Q: The target is a Streptomyces sulfotransferase domain-containing protein: MLFLDRFRELAGDLGRSPRLTPHRAIEEWSEFVDDCTEGYEGTLFEYWDDVSIRSFLQRVIDDSVVRETPELEWFKSEIHRADEKFANLLDQGFEMKGGRGWWERKIPRIAGREMAENVKEQYGYEVDVI

The starting binder is a nanobody, numbered sequentially along its chain: QVQLQESGGGLVQPGGSLRLSCAASGFTISSYWMYWVRQAPEKGLEWVSTIDPKTGTTYYKDSVKGRFTVSRDNAKNTLYLQMNSLKPEDAAQYYCARSKDPIPLIYNLDYRGQGTQVTVSS

Computed backbone of the complex, before any changes:
Amino acid sequence: MLFLDRFRELAGDLGRSPRLTPHRAIEEWSEFVDDCTEGYEGTLFEYWDDVSIRSFLQRVIDDSVVRETPELEWFKSEIHRADEKFANLLDQGFEMKGGRGWWERKIPRIAGREMAENVKEQYGYEVDVI
Amino acid sequence: QVQLQESGGGLVQPGGSLRLSCAASGFTISSYWMYWVRQAPEKGLEWVSTIDPKTGTTYYKDSVKGRFTVSRDNAKNTLYLQMNSLKPEDAAQYYCARSKDPIPLIYNLDYRGQGTQVTVSS
Repeated sequence: MLFLDRFRELAGDLGRSPRLTPHRAIEEWSEFVDDCTEGYEGTLFEYWDDVSIRSFLQRVIDDSVVRETPELEWFKSEIHRADEKFANLLDQGFEMKGGRGWWERKIPRIAGREMAENVKEQYGYEVDVI
Repeated sequence: QVQLQESGGGLVQPGGSLRLSCAASGFTISSYWMYWVRQAPEKGLEWVSTIDPKTGTTYYKDSVKGRFTVSRDNAKNTLYLQMNSLKPEDAAQYYCARSKDPIPLIYNLDYRGQGTQVTVSS
């Protein structure tokens, strides 16, 4: 009860749908990671928009009220499962300046054509194209 | 003081057009990554379009490509979003926003206006 109520408050405050659930948010992160394993099909800007669900999840993990709830350990455990998969996809030769979490500092080593073109244009870096 | 003021929203029929404006003060829009984002009732913020300050290159979310055009008038320090062939799913509060760097995460945008409402009757 406390965890779910606080989660929904944070979702609304941080620009997510106030109807978003913890389970659905974790699924969104996991689905995005799966998309990246096959080469992300959208633009770099759509990529950053999609990865932002993980930044939201971190705000929930770090919230002082949430940190006092018994659900925190389940929540972290589910997220970290997808985190491990995503971390294994990341290019080790590139790092963003200013990224706050590790998911914001690196990009996958393989991307779809559109994203790869954007990465070259924006960062002067080449990743592998699917 | 940095300020962004959106205008030009309103009620349109499906298939109609609107042109949104974002008047900026306190900074030069051609020096920053500029964004349009939107939020429908009970939905999250959604990226719509971006213009690169250096090249003027524009980028769009897939669902609006071919229908929306972002542009700027540097003399008026104003960003525009021309919206054509509007659909009910385009109804939202539209915001312009600024970023210091090319990572367009909604949590990293440093300024956002108060928004302007677009309503599409269906």

A: All structures and binding outcomes here are computed predictions, not measurements.

Q: If the binder gets p.Pro104Ala and p.Asn108Asp, does binding suffer?

A: No, it is predicted to hold steady, and the starting design remains the incumbent. Ala104 loses most of proline's packing against target Phe45 and Trp48, while Asp108 turns a hydrogen bond with target Arg100 into a salt bridge. The two effects may cancel.

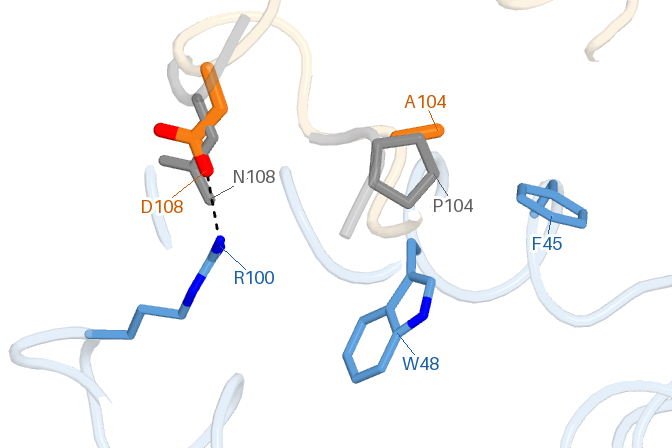
Swaps p.Pro104Ala and p.Asn108Asp, with old side chains gray, new ones orange, and target Phe45, Trp48 and Arg100 blue. These views use one predicted model apiece and draw its polar contacts as dashes; the discussion ignores those that don't recur across predictions.

Q: Good or bad for binding: p.Thr50Gln with p.Tyr59Asn?

A: Very bad, the prediction says. Both original residues rest against target Phe45, and Tyr59 also hydrogen-bonds to target Glu121 and Gln122. The variant cannot be placed reliably, so it is only an inference that polar amides cover Phe45 poorly.

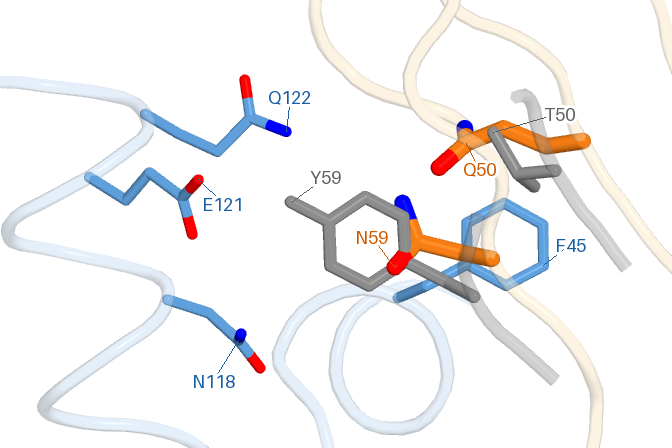
Swaps p.Thr50Gln and p.Tyr59Asn with target Phe45, Asn118, Glu121 and Gln122.

Q: Does the nanobody bind better with p.Tyr59Trp?

A: No, predicted binding is worse. Tryptophan lies against target Phe45, Asn118 and Gln122, but tyrosine's hydrogen bonds to Glu121 and Gln122 disappear. An aromatic ring alone seems insufficient here.

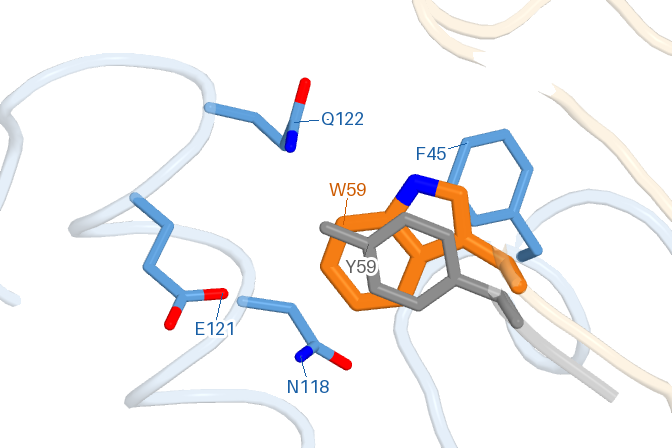
Swap p.Tyr59Trp with target Phe45, Asn118, Glu121 and Gln122.

Q: Would binding suffer with p.Trp33Tyr?

A: No, it is actually predicted to improve, making this the incumbent. Tyr33, in CDR1, gives up target Phe45 but stays against Gln122 and adds a hydrogen bond to it. Binder Asp52 gains one too, suggesting that this target amide favors polar partners.

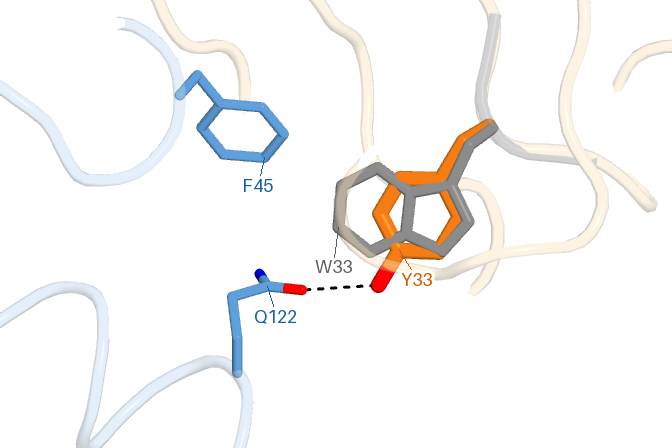
Swap p.Trp33Tyr with target Phe45 and Gln122.

Q: Good or bad: p.Pro102Ala with p.Ile103Gln, in CDR3?

A: Good for predicted binding, and both carry forward. Ala102 settles onto target Phe45 and Gln122, which proline only grazes, and its backbone hydrogen-bonds to target Tyr123. Gln103 keeps isoleucine's contact with target Trp48, adds Met96 and hydrogen-bonds to the backbone of target Glu104. Either swap could drive the gain.

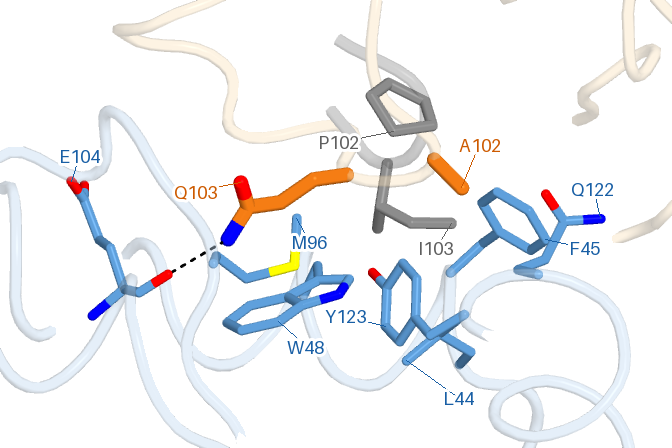
Swaps p.Pro102Ala and p.Ile103Gln with target Phe45, Trp48, Met96, Glu104, Gln122 and Tyr123.

Q: Is binding better with p.Pro104Glu and p.Ile106Phe?

A: No, it is predicted to be far worse. In the incumbent, Pro104 sits against target Phe45 and Trp48, while Ile106 skims target Asp49 and Ser52. The variant has no dependable placement. A charge against aromatic rings, or extra bulk at 106, may be responsible.

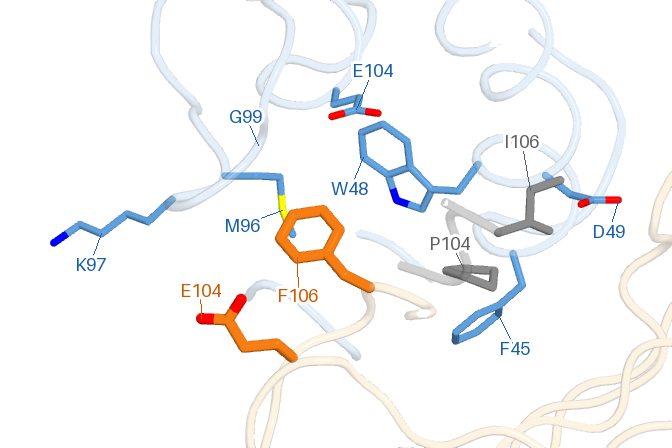
Swaps p.Pro104Glu and p.Ile106Phe, overlaid on the earlier design's pose, with target Phe45, Trp48 and Asp49.

Q: If p.Asp52Asn and p.Thr57Ser are made in CDR2, does binding suffer?

A: No, modelled binding improves, and this variant becomes the incumbent. Asn52 keeps the hydrogen bond to target Gln122, and Ser57 brushes target Glu121, where threonine has no stable contact. These contacts explain little, though removing a negative charge near Glu121 might help.

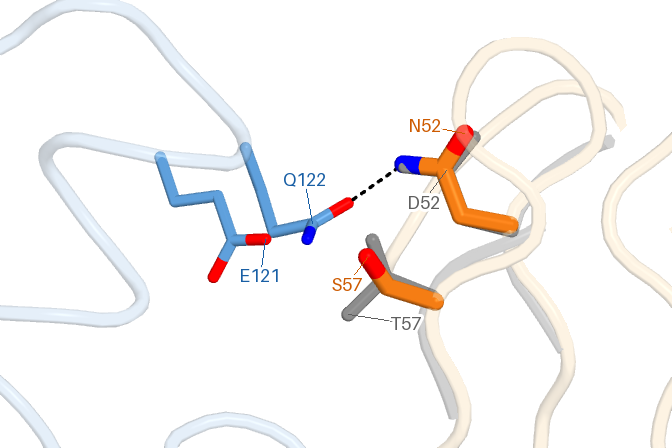
Swaps p.Asp52Asn and p.Thr57Ser with target Glu121 and Gln122.

Q: Good or bad: p.Leu105Ser with p.Ile106Ala?

A: Neither, by prediction, so the incumbent stays. Ser105 keeps target Trp48 but trades Glu104 for Asp49. Position 106 stops packing against target Ser52, and its backbone hydrogen bond moves from there to Asp49. Gains elsewhere, including binder Tyr35 against target Phe45, may offset lost hydrogen bonds to target Gln122.

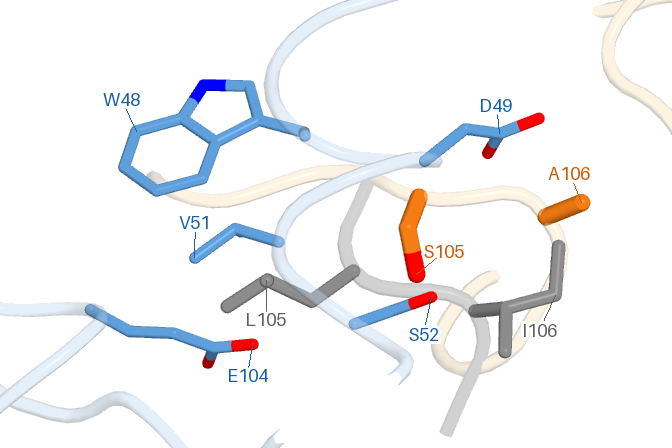
Swaps p.Leu105Ser and p.Ile106Ala with target Trp48, Asp49, Ser52 and Glu104.

Q: Does it bind better with p.Ala102Ile and p.Ile106Thr?

A: No, computed binding is far worse. The larger Ile102 adds packing against target Leu44, Trp48 and Tyr123, but binder Gln103 loses Trp48, and Thr106 retains little of isoleucine's hold on target Ser52. Bulk at 102 may displace the loop, though neither swap is isolated.

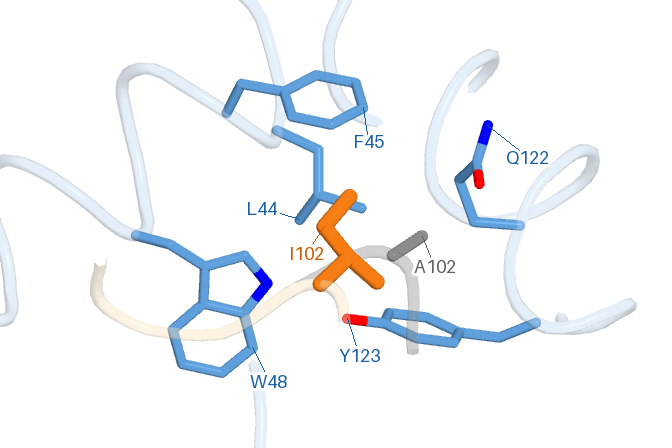
Swap p.Ala102Ile with target Leu44, Phe45, Trp48, Gln122 and Tyr123.

Q: Would binding suffer with p.Ile106Ala alone?

A: Yes, predicted binding suffers. Alanine loses both the packing and the backbone hydrogen bond with target Ser52, and binder Tyr107 loses hydrogen bonds to target Leu14 and Arg16. Isoleucine probably steadies this stretch, while Ser105 apparently compensates for its absence in the earlier pair.

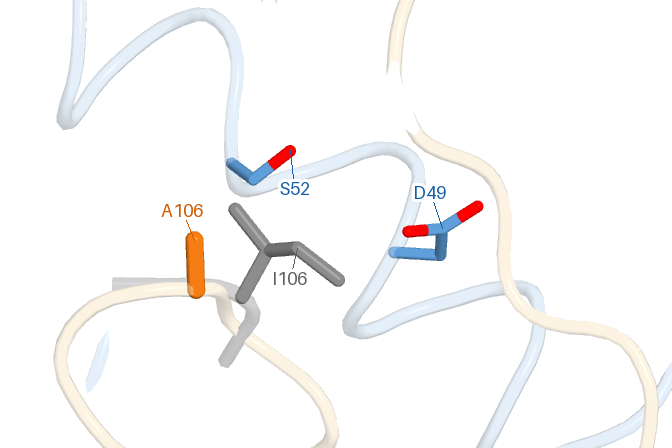
Swap p.Ile106Ala with target Asp49 and Ser52.

Q: Good or bad: p.Thr55Ser with p.Pro104Ala?

A: Bad for modelled binding. Neither residue at 55 makes lasting target contact. Ala104 only grazes target Phe45 and Trp48, where proline fits closely, and binder Ala102 loses its hydrogen bond to target Tyr123. The pair alone cannot show which swap matters.

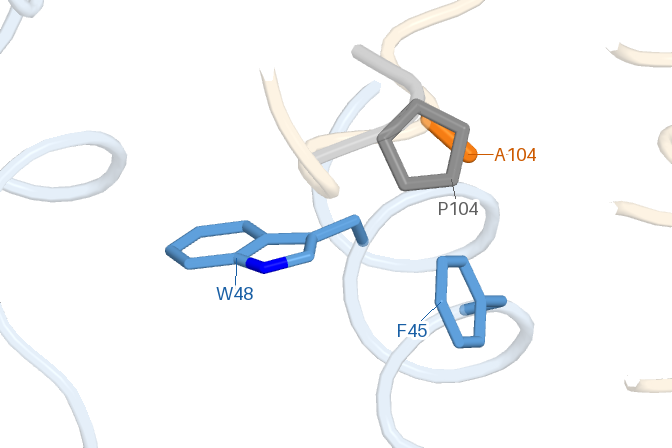
Swap p.Pro104Ala with target Phe45 and Trp48.

Q: Is binding better with just p.Thr55Ser?

A: No, it is predicted to be worse. Position 55 stays clear of the target, so its own contacts offer no explanation. The effect may be indirect, since binder Ile106 loses target Ser52 and binder Asn108 loses its hydrogen bond to target Glu104.

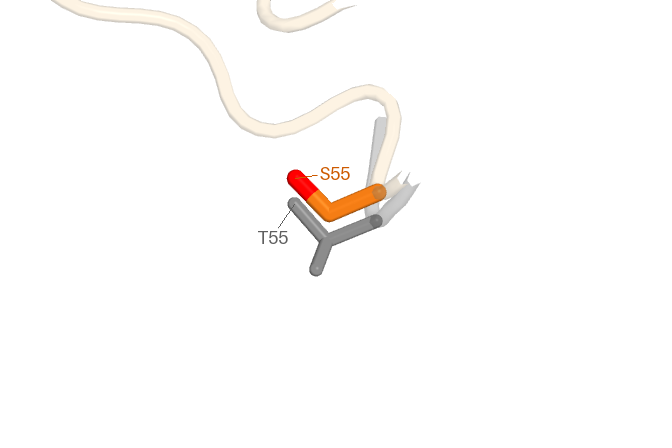
Swap p.Thr55Ser, with no target residue close enough to draw.

Q: If p.Gln103Pro and p.Asn108Ser are made, does binding suffer?

A: Yes, severely in the prediction. Pro103 touches target Met96 and Tyr123 but gives up Trp48 and the hydrogen bond to target Glu104, which proline cannot donate. Ser108 loses asparagine's hydrogen bonds to target Arg100 and Glu104, perhaps through shorter reach.

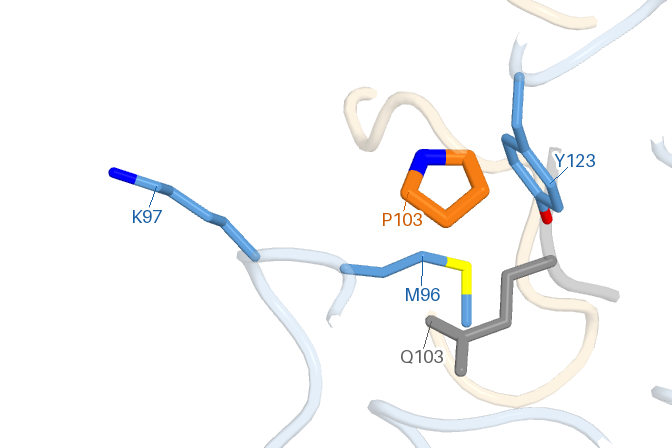
Swap p.Gln103Pro, with the old binder overlaid on the new pose, beside target Met96, Lys97 and Tyr123.

Q: Good or bad: p.Pro104Ala by itself?

A: Bad for predicted binding. Packing against target Phe45 and Trp48 fades again, as do contacts made by binder Asp101, Ala102 and Ile106. Proline's ring probably both covers the aromatics and shapes the loop. The earlier neutral pairing may reflect Asp108 or the different starting design.

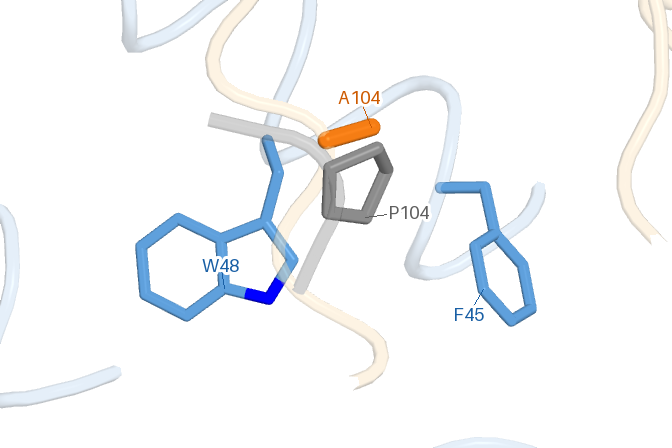
The lone swap p.Pro104Ala with target Phe45 and Trp48.

Q: Does it bind better with p.Ser99Asn and p.Ile106Ala?

A: No, predicted binding is far worse. Ala106 scarcely reaches target Ser52, and binder Tyr107 and Asn108 lose hydrogen bonds to target Leu14 and Glu104, respectively. The drop exceeds that of p.Ile106Ala alone, suggesting an indirect cost at 99, where neither residue steadily touches the target.

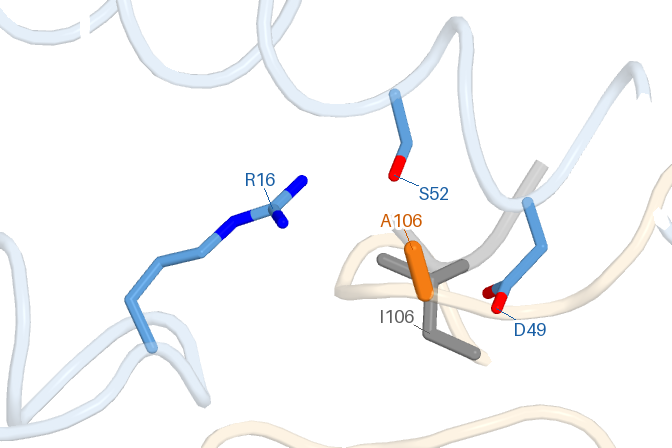
Swap p.Ile106Ala with target Arg16, Asp49 and Ser52.

Q: Which design comes out best overall?

A: The incumbent carrying p.Trp33Tyr, p.Asp52Asn, p.Thr57Ser, p.Pro102Ala and p.Ile103Gln has a confidently modelled interface and is predicted to bind far better than the start: QVQLQESGGGLVQPGGSLRLSCAASGFTISSYYMYWVRQAPEKGLEWVSTINPKTGSTYYKDSVKGRFTVSRDNAKNTLYLQMNSLKPEDAAQYYCARSKDAQPLIYNLDYRGQGTQVTVSS

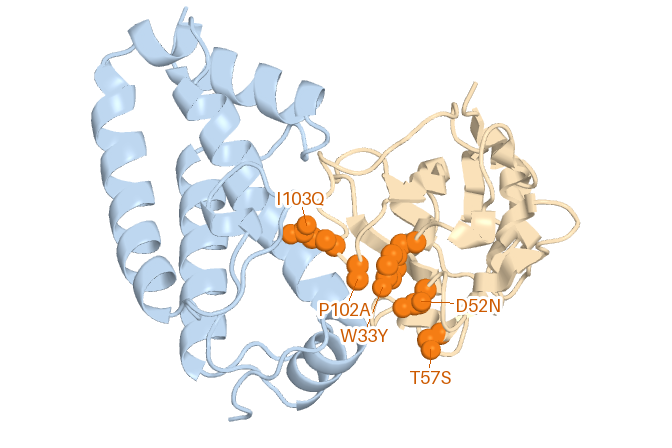
The final complex, with the target pale blue, the binder pale orange and side chains changed from the start as orange spheres.

Q: What does this target want from a binder?

A: The predictions favor covering target Phe45 and Trp48 with snug, largely nonpolar surfaces, supplied by binder Trp47, Thr50, Tyr59, a small Ala102, a rigid Pro104 and the seemingly more tolerant Leu105.

Around that patch, they favor neutral hydrogen-bonding side chains: binder Tyr33, Asn52 and Tyr59 for target Gln122, and binder Gln103 and Asn108 for target Glu104. Hydrophobic Ile106 and aromatic Tyr107 on the binder hold the target helix around Ser52.

They disfavor tryptophan at binder position 59 and lone swaps that shrink Pro104, Ile106 or even the noncontacting Thr55. On evidence from paired swaps only, they also caution against amides at 50, 59 and 99, bulk at 102, proline at 103 and negative charge at 104.